Student: The target is a deazaflavin-dependent nitroreductase from Actinomycetota.

Target sequence: MVSDHAYARFSSSLGARGLRLAGRFNVAVYRLSRGRLMSKVGRAPVLLLTTTGRRSGQPRTAPLLYLDDGGRFVVIGSNAGNPRAAAWALNLRADPDAEVEIRGRRQRVRARVASGAERDELWRRMNEQYAGFEDYRARTSRDIPVLVLDPV

Starting binder: MAERYVKLFKEIFELAKEASSENADVSKYDRKYSFLIGPEYFEEFLKLLGKNEKLLKEFEEIVSKPEYDKEIIKEMEKFFDELEEYAKQQ

Backbone model:
């Protein structure tokens, strides 16, 4: 198993299109296996996030590393360091209501962007699970959002 | 070898079908296949697909579907059969 930093480097090398295709295949495997496969990277667990497409109005699902913070789910909109924001992050800006799927169990959530001291603490905790987020930050000039997904 | 990466992704898909059973013994998947597929394997897999526009489009269409019923599973099986044959020619 490669280090978090090596994983991050390879993820970034895929580019936005490659990352999207890889994500879709991983979602297919995750769902077909009922969350038994493709459910973590190192110590960092994976959820499926379904947002409403801001242009199409259609549901869009992506696999994300997350932190379980007392029943709230924290995700980072790094898009593996790509210069463009991840589609799901833009979708949440337009419609913060979403659904998470964890090991086949679905739950409604509402997204908010963490700021200030909260953001800094959650960023630190996310990096404790997966050190590659720092690699992604180093690759981009854009601010990387930290989002909290509150159960509704 | 190109064939090695095709075999790996096909194996993952077959294990997902096996793991779909409510009674599946998941303990054998824990360390090897519980992780997201390493991006280095996707890089090589996508390079192979990039050499064949037809197969790349088939892959994109299949993985973009919102549901994974018996028909989509059959489409993925056919895709892997075609990809295996293409990989032998490389």
């Amino acid at each position: 198993m490669v280090s978090d930093h090596a994983y991050a480097r390879f993820s970034s090398s895929l580019g936005a299109r490659g990352l999207r295709l890889a994500g879709r295949f991983n979602v297919a495997v995750y769902r077909l296996s009922r969350g038994r496969l493709m459910s973590k990277v190192g110590r960092a667990p994976v959820l499926l996030l379904t947002t409403t497409g801001r242009r199409s109005g259609q549901p869009r699902t992506a696999p994300l590393l997350y932190l379980d913070d007392g029943g709230r789910f924290v995700v980072i909109g790094s898009n593996a360091g790509n210069p463009r924001a991840a589609a799901w992050a833009l979708n949440l800006r337009a419609d913060p209501d979403a659904e998470v799927e964890i090991r086949g169990r679905r739950q409604r959530v509402r997204a908010r962007v963490a700021s200030g001291a909260e953001r800094d603490e959650l960023w630190r905790r996310m990096n404790e699970q997966y050190a590659g987020f720092e690699d992604y930050r180093a690759r981009t000039s854009r601010d990387i959002p930290v989002l909290v997904l509150d159960p509704v | 070898m190109a064939e090695r990466y095709v075999k790996l992704f096909k194996e993952i898909f077959e294990l997902a079908k096996e793991a779909s059973s409510e009674n599946a013994d998941v303990s054998k998947y824990d360390r090897k296949y519980s992780f997201l597929i390493g991006p280095e394997y996707f890089e090589e897999f996508l390079k192979l697909l990039g050499k064949n526009e037809k197969l790349l489009k088939e892959f994109e269409e299949i993985v973009s579907k919102p549901e994974y019923d018996k028909e989509i599973i059959k489409e993925m099986e056919k895709f892997f059969d075609e990809l295996e044959e293409y990989a032998k020619q490389q």

All structures and binding effects here are model predictions, not experimental findings.

Assume G38A and F42R are introduced into the binder. Is binding predicted to drop?

Tutor: No, it's predicted to stay level. Position 38 hardly engages the target either way. In the binder's third helix, F42 lies against target L14, A22, F25 and N26, while arginine keeps only A22. The contacts don't explain why that loss is tolerated. The starting design remains our template.

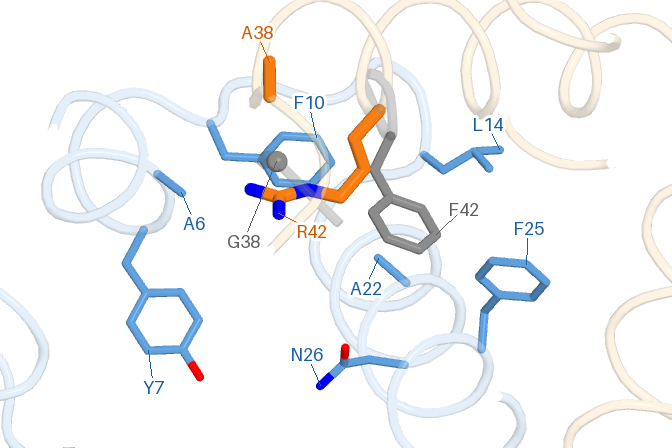
F42R and G38A near target Y7, L14, A22, F25 and N26, with old side chains gray, new ones orange and target residues blue. Throughout, dashed lines are the polar contacts of just the one model drawn; the text counts only contacts that most of the models share.

Student: Tell me whether the S20G, L36A variant gains or loses affinity.

Tutor: It gains predicted affinity and becomes the template. Ending the first helix, G20 trades serine's contact with target L32 for a backbone hydrogen bond to target R34, perhaps because glycine can adopt backbone angles that other residues resist. Loop residue A36 gives up leucine's packing on target N26, M38, V41 and V46 but keeps its backbone bond to K40. Either mutation could be responsible.

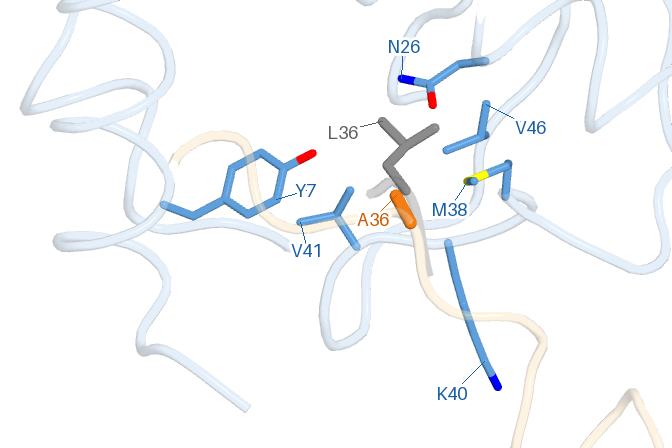
L36A beside target N26, M38, K40, V41 and V46.

Student: Is the A24G, Y41S, S64Q variant a weaker or stronger partner?

Tutor: Weaker, the predictions suggest, so the template stays. Binder positions 24 and 41 make little or no contact. In the fourth helix, Q64 still rests on target R24 but lacks serine's hydrogen bond to it. Backbone bonds to target M38 and K40 also vanish, so the cost may be spread out.

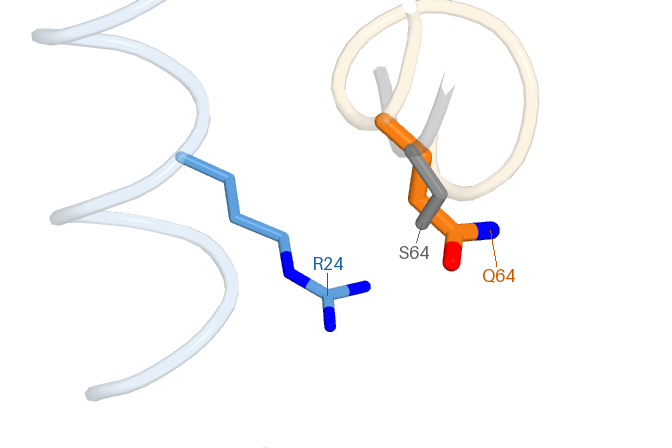
S64Q beside target R24.

Student: Can you tell me whether N23P with V63T damages the interface?

Tutor: No, predicted binding holds, and the template is unchanged. Loop residue P23 only grazes target R36. Threonine at 63, similar to valine in shape but more polar, stays on target R24 and loses F25. Binder I12 picks up that ring, possibly compensating.

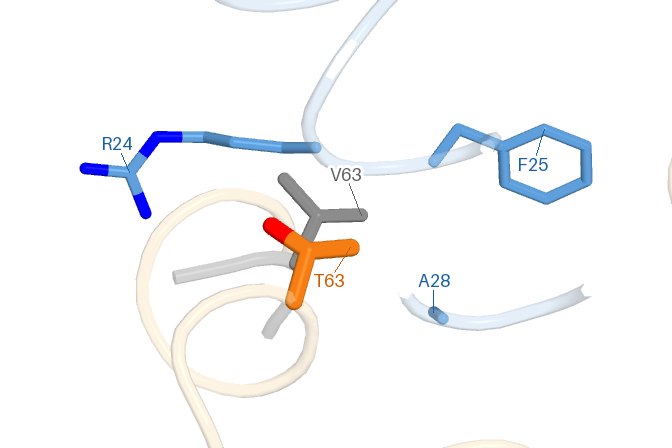
V63T near target R24, F25 and A28.

Student: Suppose we introduce A16S, A19K and G20A. Is binding predicted to drop?

Tutor: Yes, it's predicted to drop, so we keep the template. S16 still meets target V29 and L32, but brings a hydroxyl to a greasy surface. K19 loses alanine's backbone hydrogen bond to target R36, and A20 loses glycine's to R34. This end of the first helix may depend on a close backbone approach.

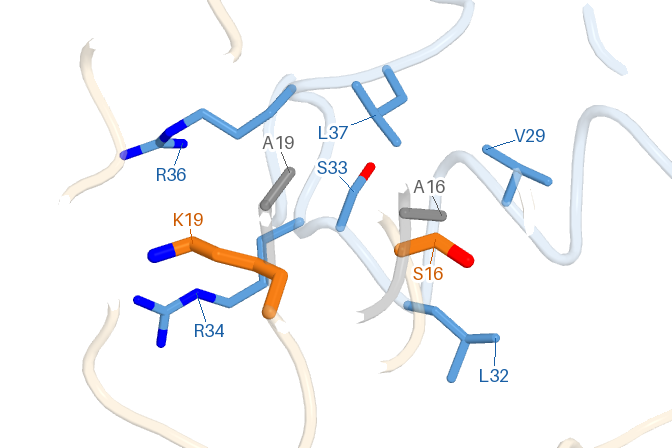
A19K and A16S near target V29, L32, S33 and R36.

Student: Does the G50E, L56E, V63T, S64Q variant gain or lose affinity?

Tutor: It gains in the predictions, and all four mutations enter the template. L56 only brushes the target, whereas E56 forms a salt bridge with target R17 and packs on L21. T63 now hydrogen-bonds to target R24, Q64 rests against that arginine, and E50 just reaches R17. Acidic and polar groups plausibly suit this arginine-rich helix. Since V63T and S64Q each appeared earlier without a gain, context seems to matter.

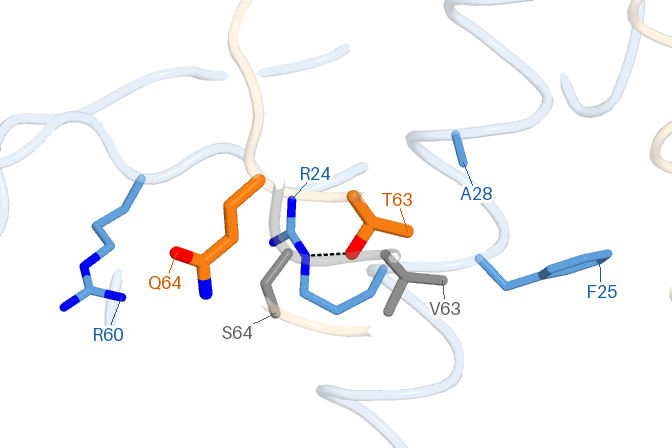
V63T and S64Q near target R24, F25, A28 and R60.

Student: Do E22R, I37L, F42I and E56A make a weaker or stronger partner?

Tutor: Apparently neither, by prediction, so the template stands. Binder position 22 is peripheral, and L37 preserves isoleucine's packing on target F25 and M38. I42 swaps target F25 for L14. A56 cannot pair with target R17, but binder E53 takes over the salt bridge, which may hide the loss.

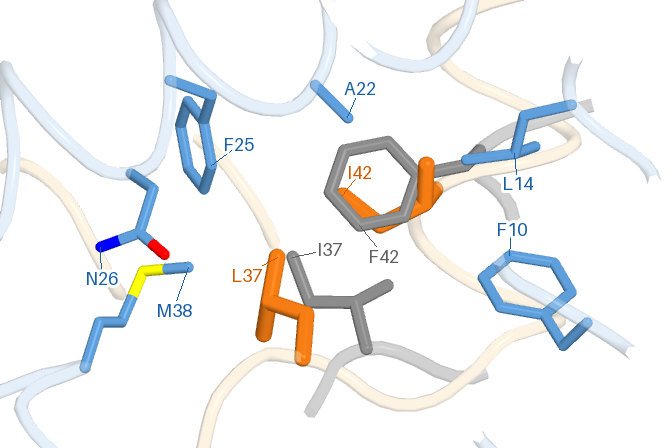
F42I and I37L near target F10, L14, A22, F25 and M38.

Student: Would A16Y with I37V damage the interface?

Tutor: Yes, predicted binding suffers, and we keep the template. The bulky Y16 sits on target L32 instead of V29, while the shorter V37 keeps target M38 but no longer reaches F25. Binder I12 loses F25 too. Crowding in one place and underfilling in another could both loosen this hydrophobic patch.

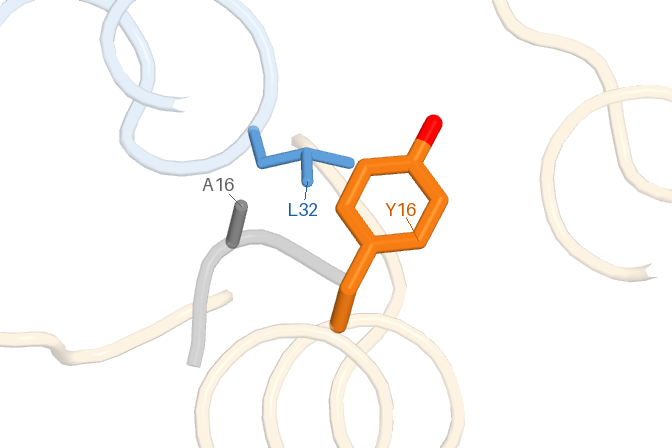
A16Y beside target L32, with the old binder laid onto the new pose.

Student: Assume E22K and L46I are introduced. Is binding predicted to fall?

Tutor: No, it's predicted to stay level, leaving the template as it is. K22, like the glutamate, only skims target R34. In the third helix, I46 keeps leucine's packing on target G18 and L21 and adds L14, but loses a backbone hydrogen bond to R17. It looks like an even trade.

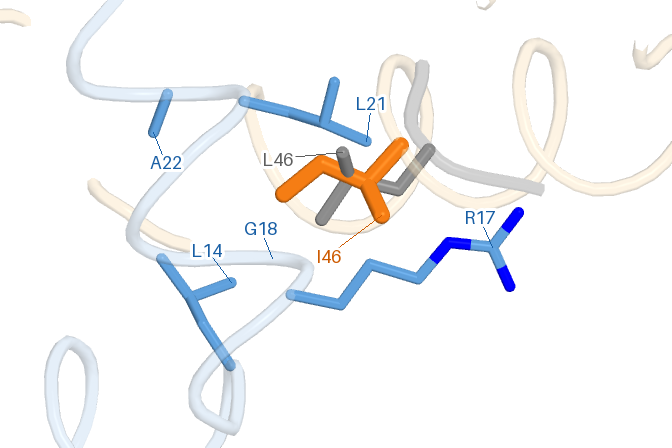
L46I near target L14, R17, G18 and L21.

Student: Tell me whether F9Y, F35L, E50L and Q64E together gain or lose affinity.

Tutor: Neither; predicted affinity is unchanged, as is the template. E64 forms salt bridges with target R24 and R60, L50 packs on target R17 and L21, and L35 reaches target M1. However, Y9 loses phenylalanine's contact with target F25, and binder T63 stops packing on R24. Gains and losses may cancel.

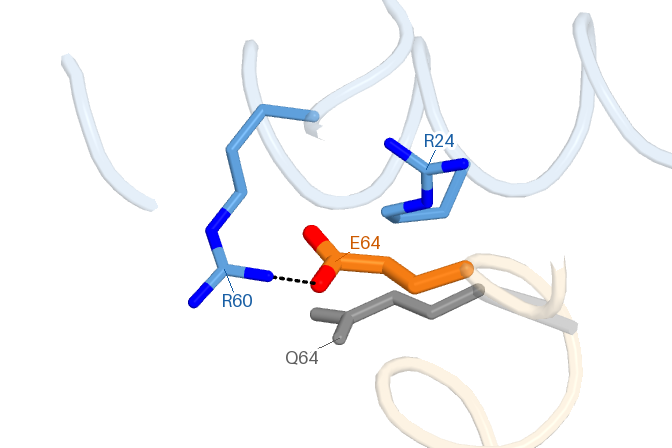
Q64E beside target R24 and R60.

Student: Is the F13M, G20Q variant a weaker or stronger partner?

Tutor: Weaker, according to the predictions, so it isn't kept. M13 retains target L32 and adds F25. Q20 packs on L32 and hydrogen-bonds to its backbone, but gives up glycine's bond to target R34. Both variants that replace G20 lose that bond and fare worse, which hints at a preference for glycine, though neither changes it alone.

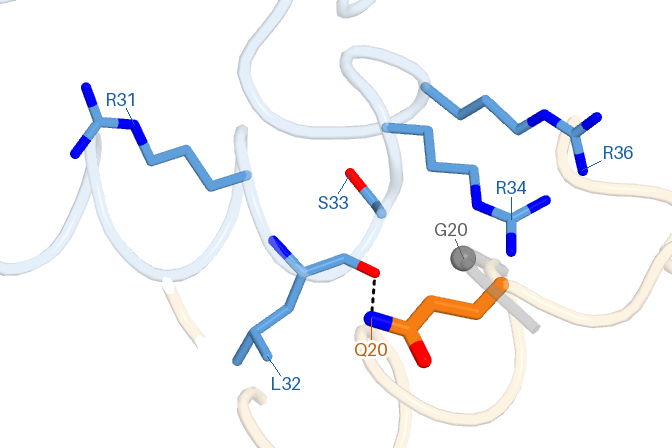
G20Q near target L32, S33 and R34.

Student: Can you tell me whether A24G, L46I and E67D damage the interface?

Tutor: No, binding is expected to hold, and the template stays. G24 remains at the fringe, and I46 makes the same trade as before. Loop residue D67 gains a salt bridge with target R106, but binder Y33 loses its packing on target L37, and binder I37 on target F25, possibly offsetting it.

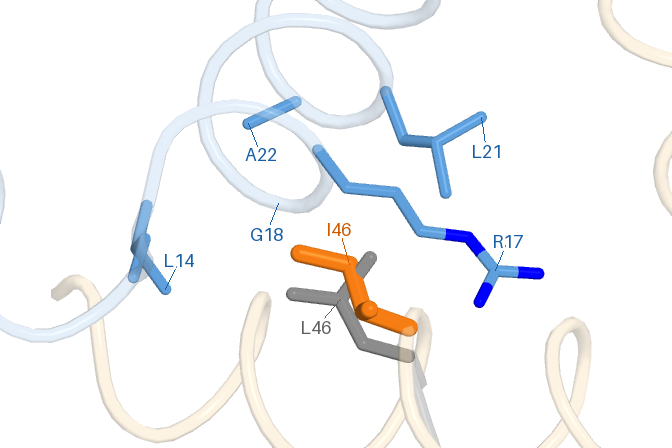
L46I beside target L14, R17, G18 and L21.

Student: Suppose we introduce Y33T and L46D. Is binding predicted to drop?

Tutor: Yes, it's predicted to drop sharply, so the template stays. The complex can't be placed reliably, so the new contacts are unknown. In the template, Y33 packs on target L37 and shares a backbone bond with M38, while L46 covers target G18 and L21. Losing the ring or burying a charge could each be costly.

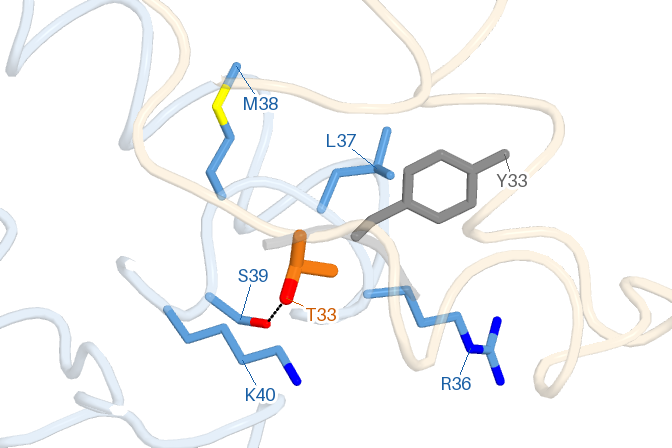
Y33T near target R36, L37 and M38.

Student: Does the R31V, F42W, L46I variant gain or lose affinity?

Tutor: It gains predicted affinity, and this is the new template. Binder position 31 has no lasting contact before or after. W42 keeps target F10, A22 and F25 and extends to N26, while I46 spans target L14, G18 and L21. Binder F45 and L49 also settle onto target F25 and L21. Two earlier variants with L46I stayed level, so the larger ring is a plausible contributor, but it isn't isolated.

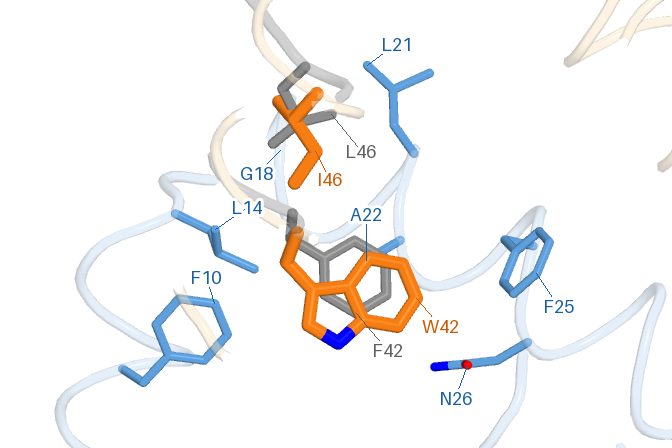
F42W and L46I near target F10, L14, G18, L21, A22, F25 and N26.

Student: Do F9E, I12F and P39F make a weaker or stronger partner?

Tutor: Much weaker, the predictions say, and we keep the template. E9 sets a charge against target F25, where a ring sat. F12 adds target M38, and F39 spreads from target F10 onto V2, A6 and Y7. Meanwhile, binder W42 loses target N26, and T63 its backbone bond to target R24. The misplaced charge or the added bulk may outweigh the extra contact.

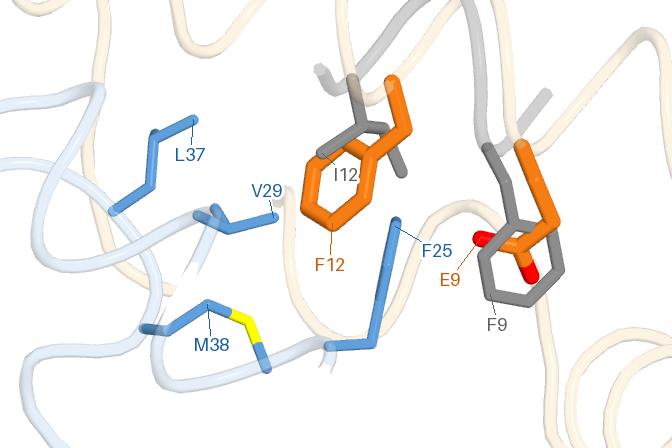
I12F and F9E near target F25, V29, L37 and M38.

Student: Would P39I, W42F and T63W damage the interface?

Tutor: Yes, predicted binding suffers, so they aren't kept. I39 adds target Y7, but F42 falls short of target N26. W63 packs on target F25 and A28 at the expense of threonine's hydrogen bonding to R24. Again, the new hydrophobic contacts don't seem to repay what is lost.

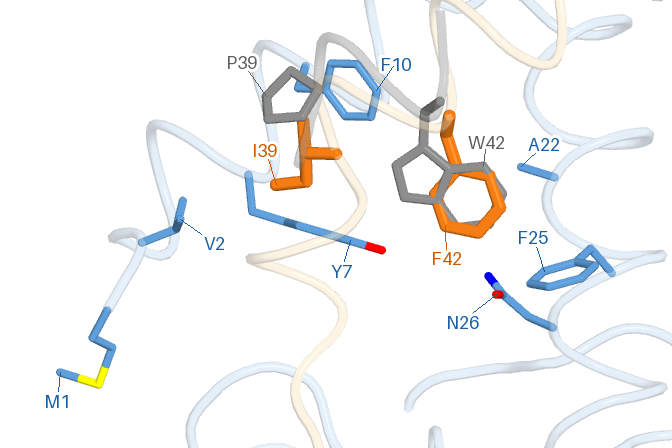
W42F and P39I near target Y7, F10, A22, F25 and N26.

Student: Which design is best overall?

Tutor: The one carrying S20G, R31V, L36A, F42W, L46I, G50E, L56E, V63T and S64Q. Its predicted binding is far better than the starting design's, and its interface is modelled with confidence.

Final binder: MAERYVKLFKEIFELAKEAGSENADVSKYDVKYSFAIGPEYWEEFIKLLEKNEKLEKEFEEITQKPEYDKEIIKEMEKFFDELEEYAKQQ

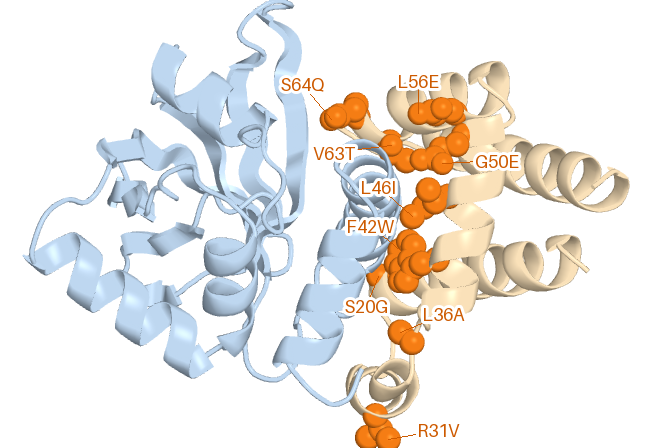
The final complex, with the target pale blue, the binder pale orange and side chains that differ from the start as orange spheres.

Student: So what does this target want from a binder?

Tutor: The predictions favor hydrophobic cover along the target's helical face. Binder F9, I12, I37, F45 and F80 gather around target F25, while F13 and A16 meet target L32, and Y33 lies on target L37. Tryptophan at 42 and isoleucine or leucine at 46 cover target F10, L14, L21 and A22, though 42 tolerates other side chains.

Alongside, they favor acidic and polar partners for the target's arginines: binder E56 and E60 for R17 and R20, and T63 and Q64 for R24. Small residues at binder positions 16, 19 and 20 appear to let the backbone approach target R34 and R36.

They disfavor variants that enlarge those small residues, put acids at hydrophobic positions 9 or 46, shrink Y33 or I37, replace P39 or add bulk at 63. Because every step combines mutations, each of these single-position preferences remains an inference.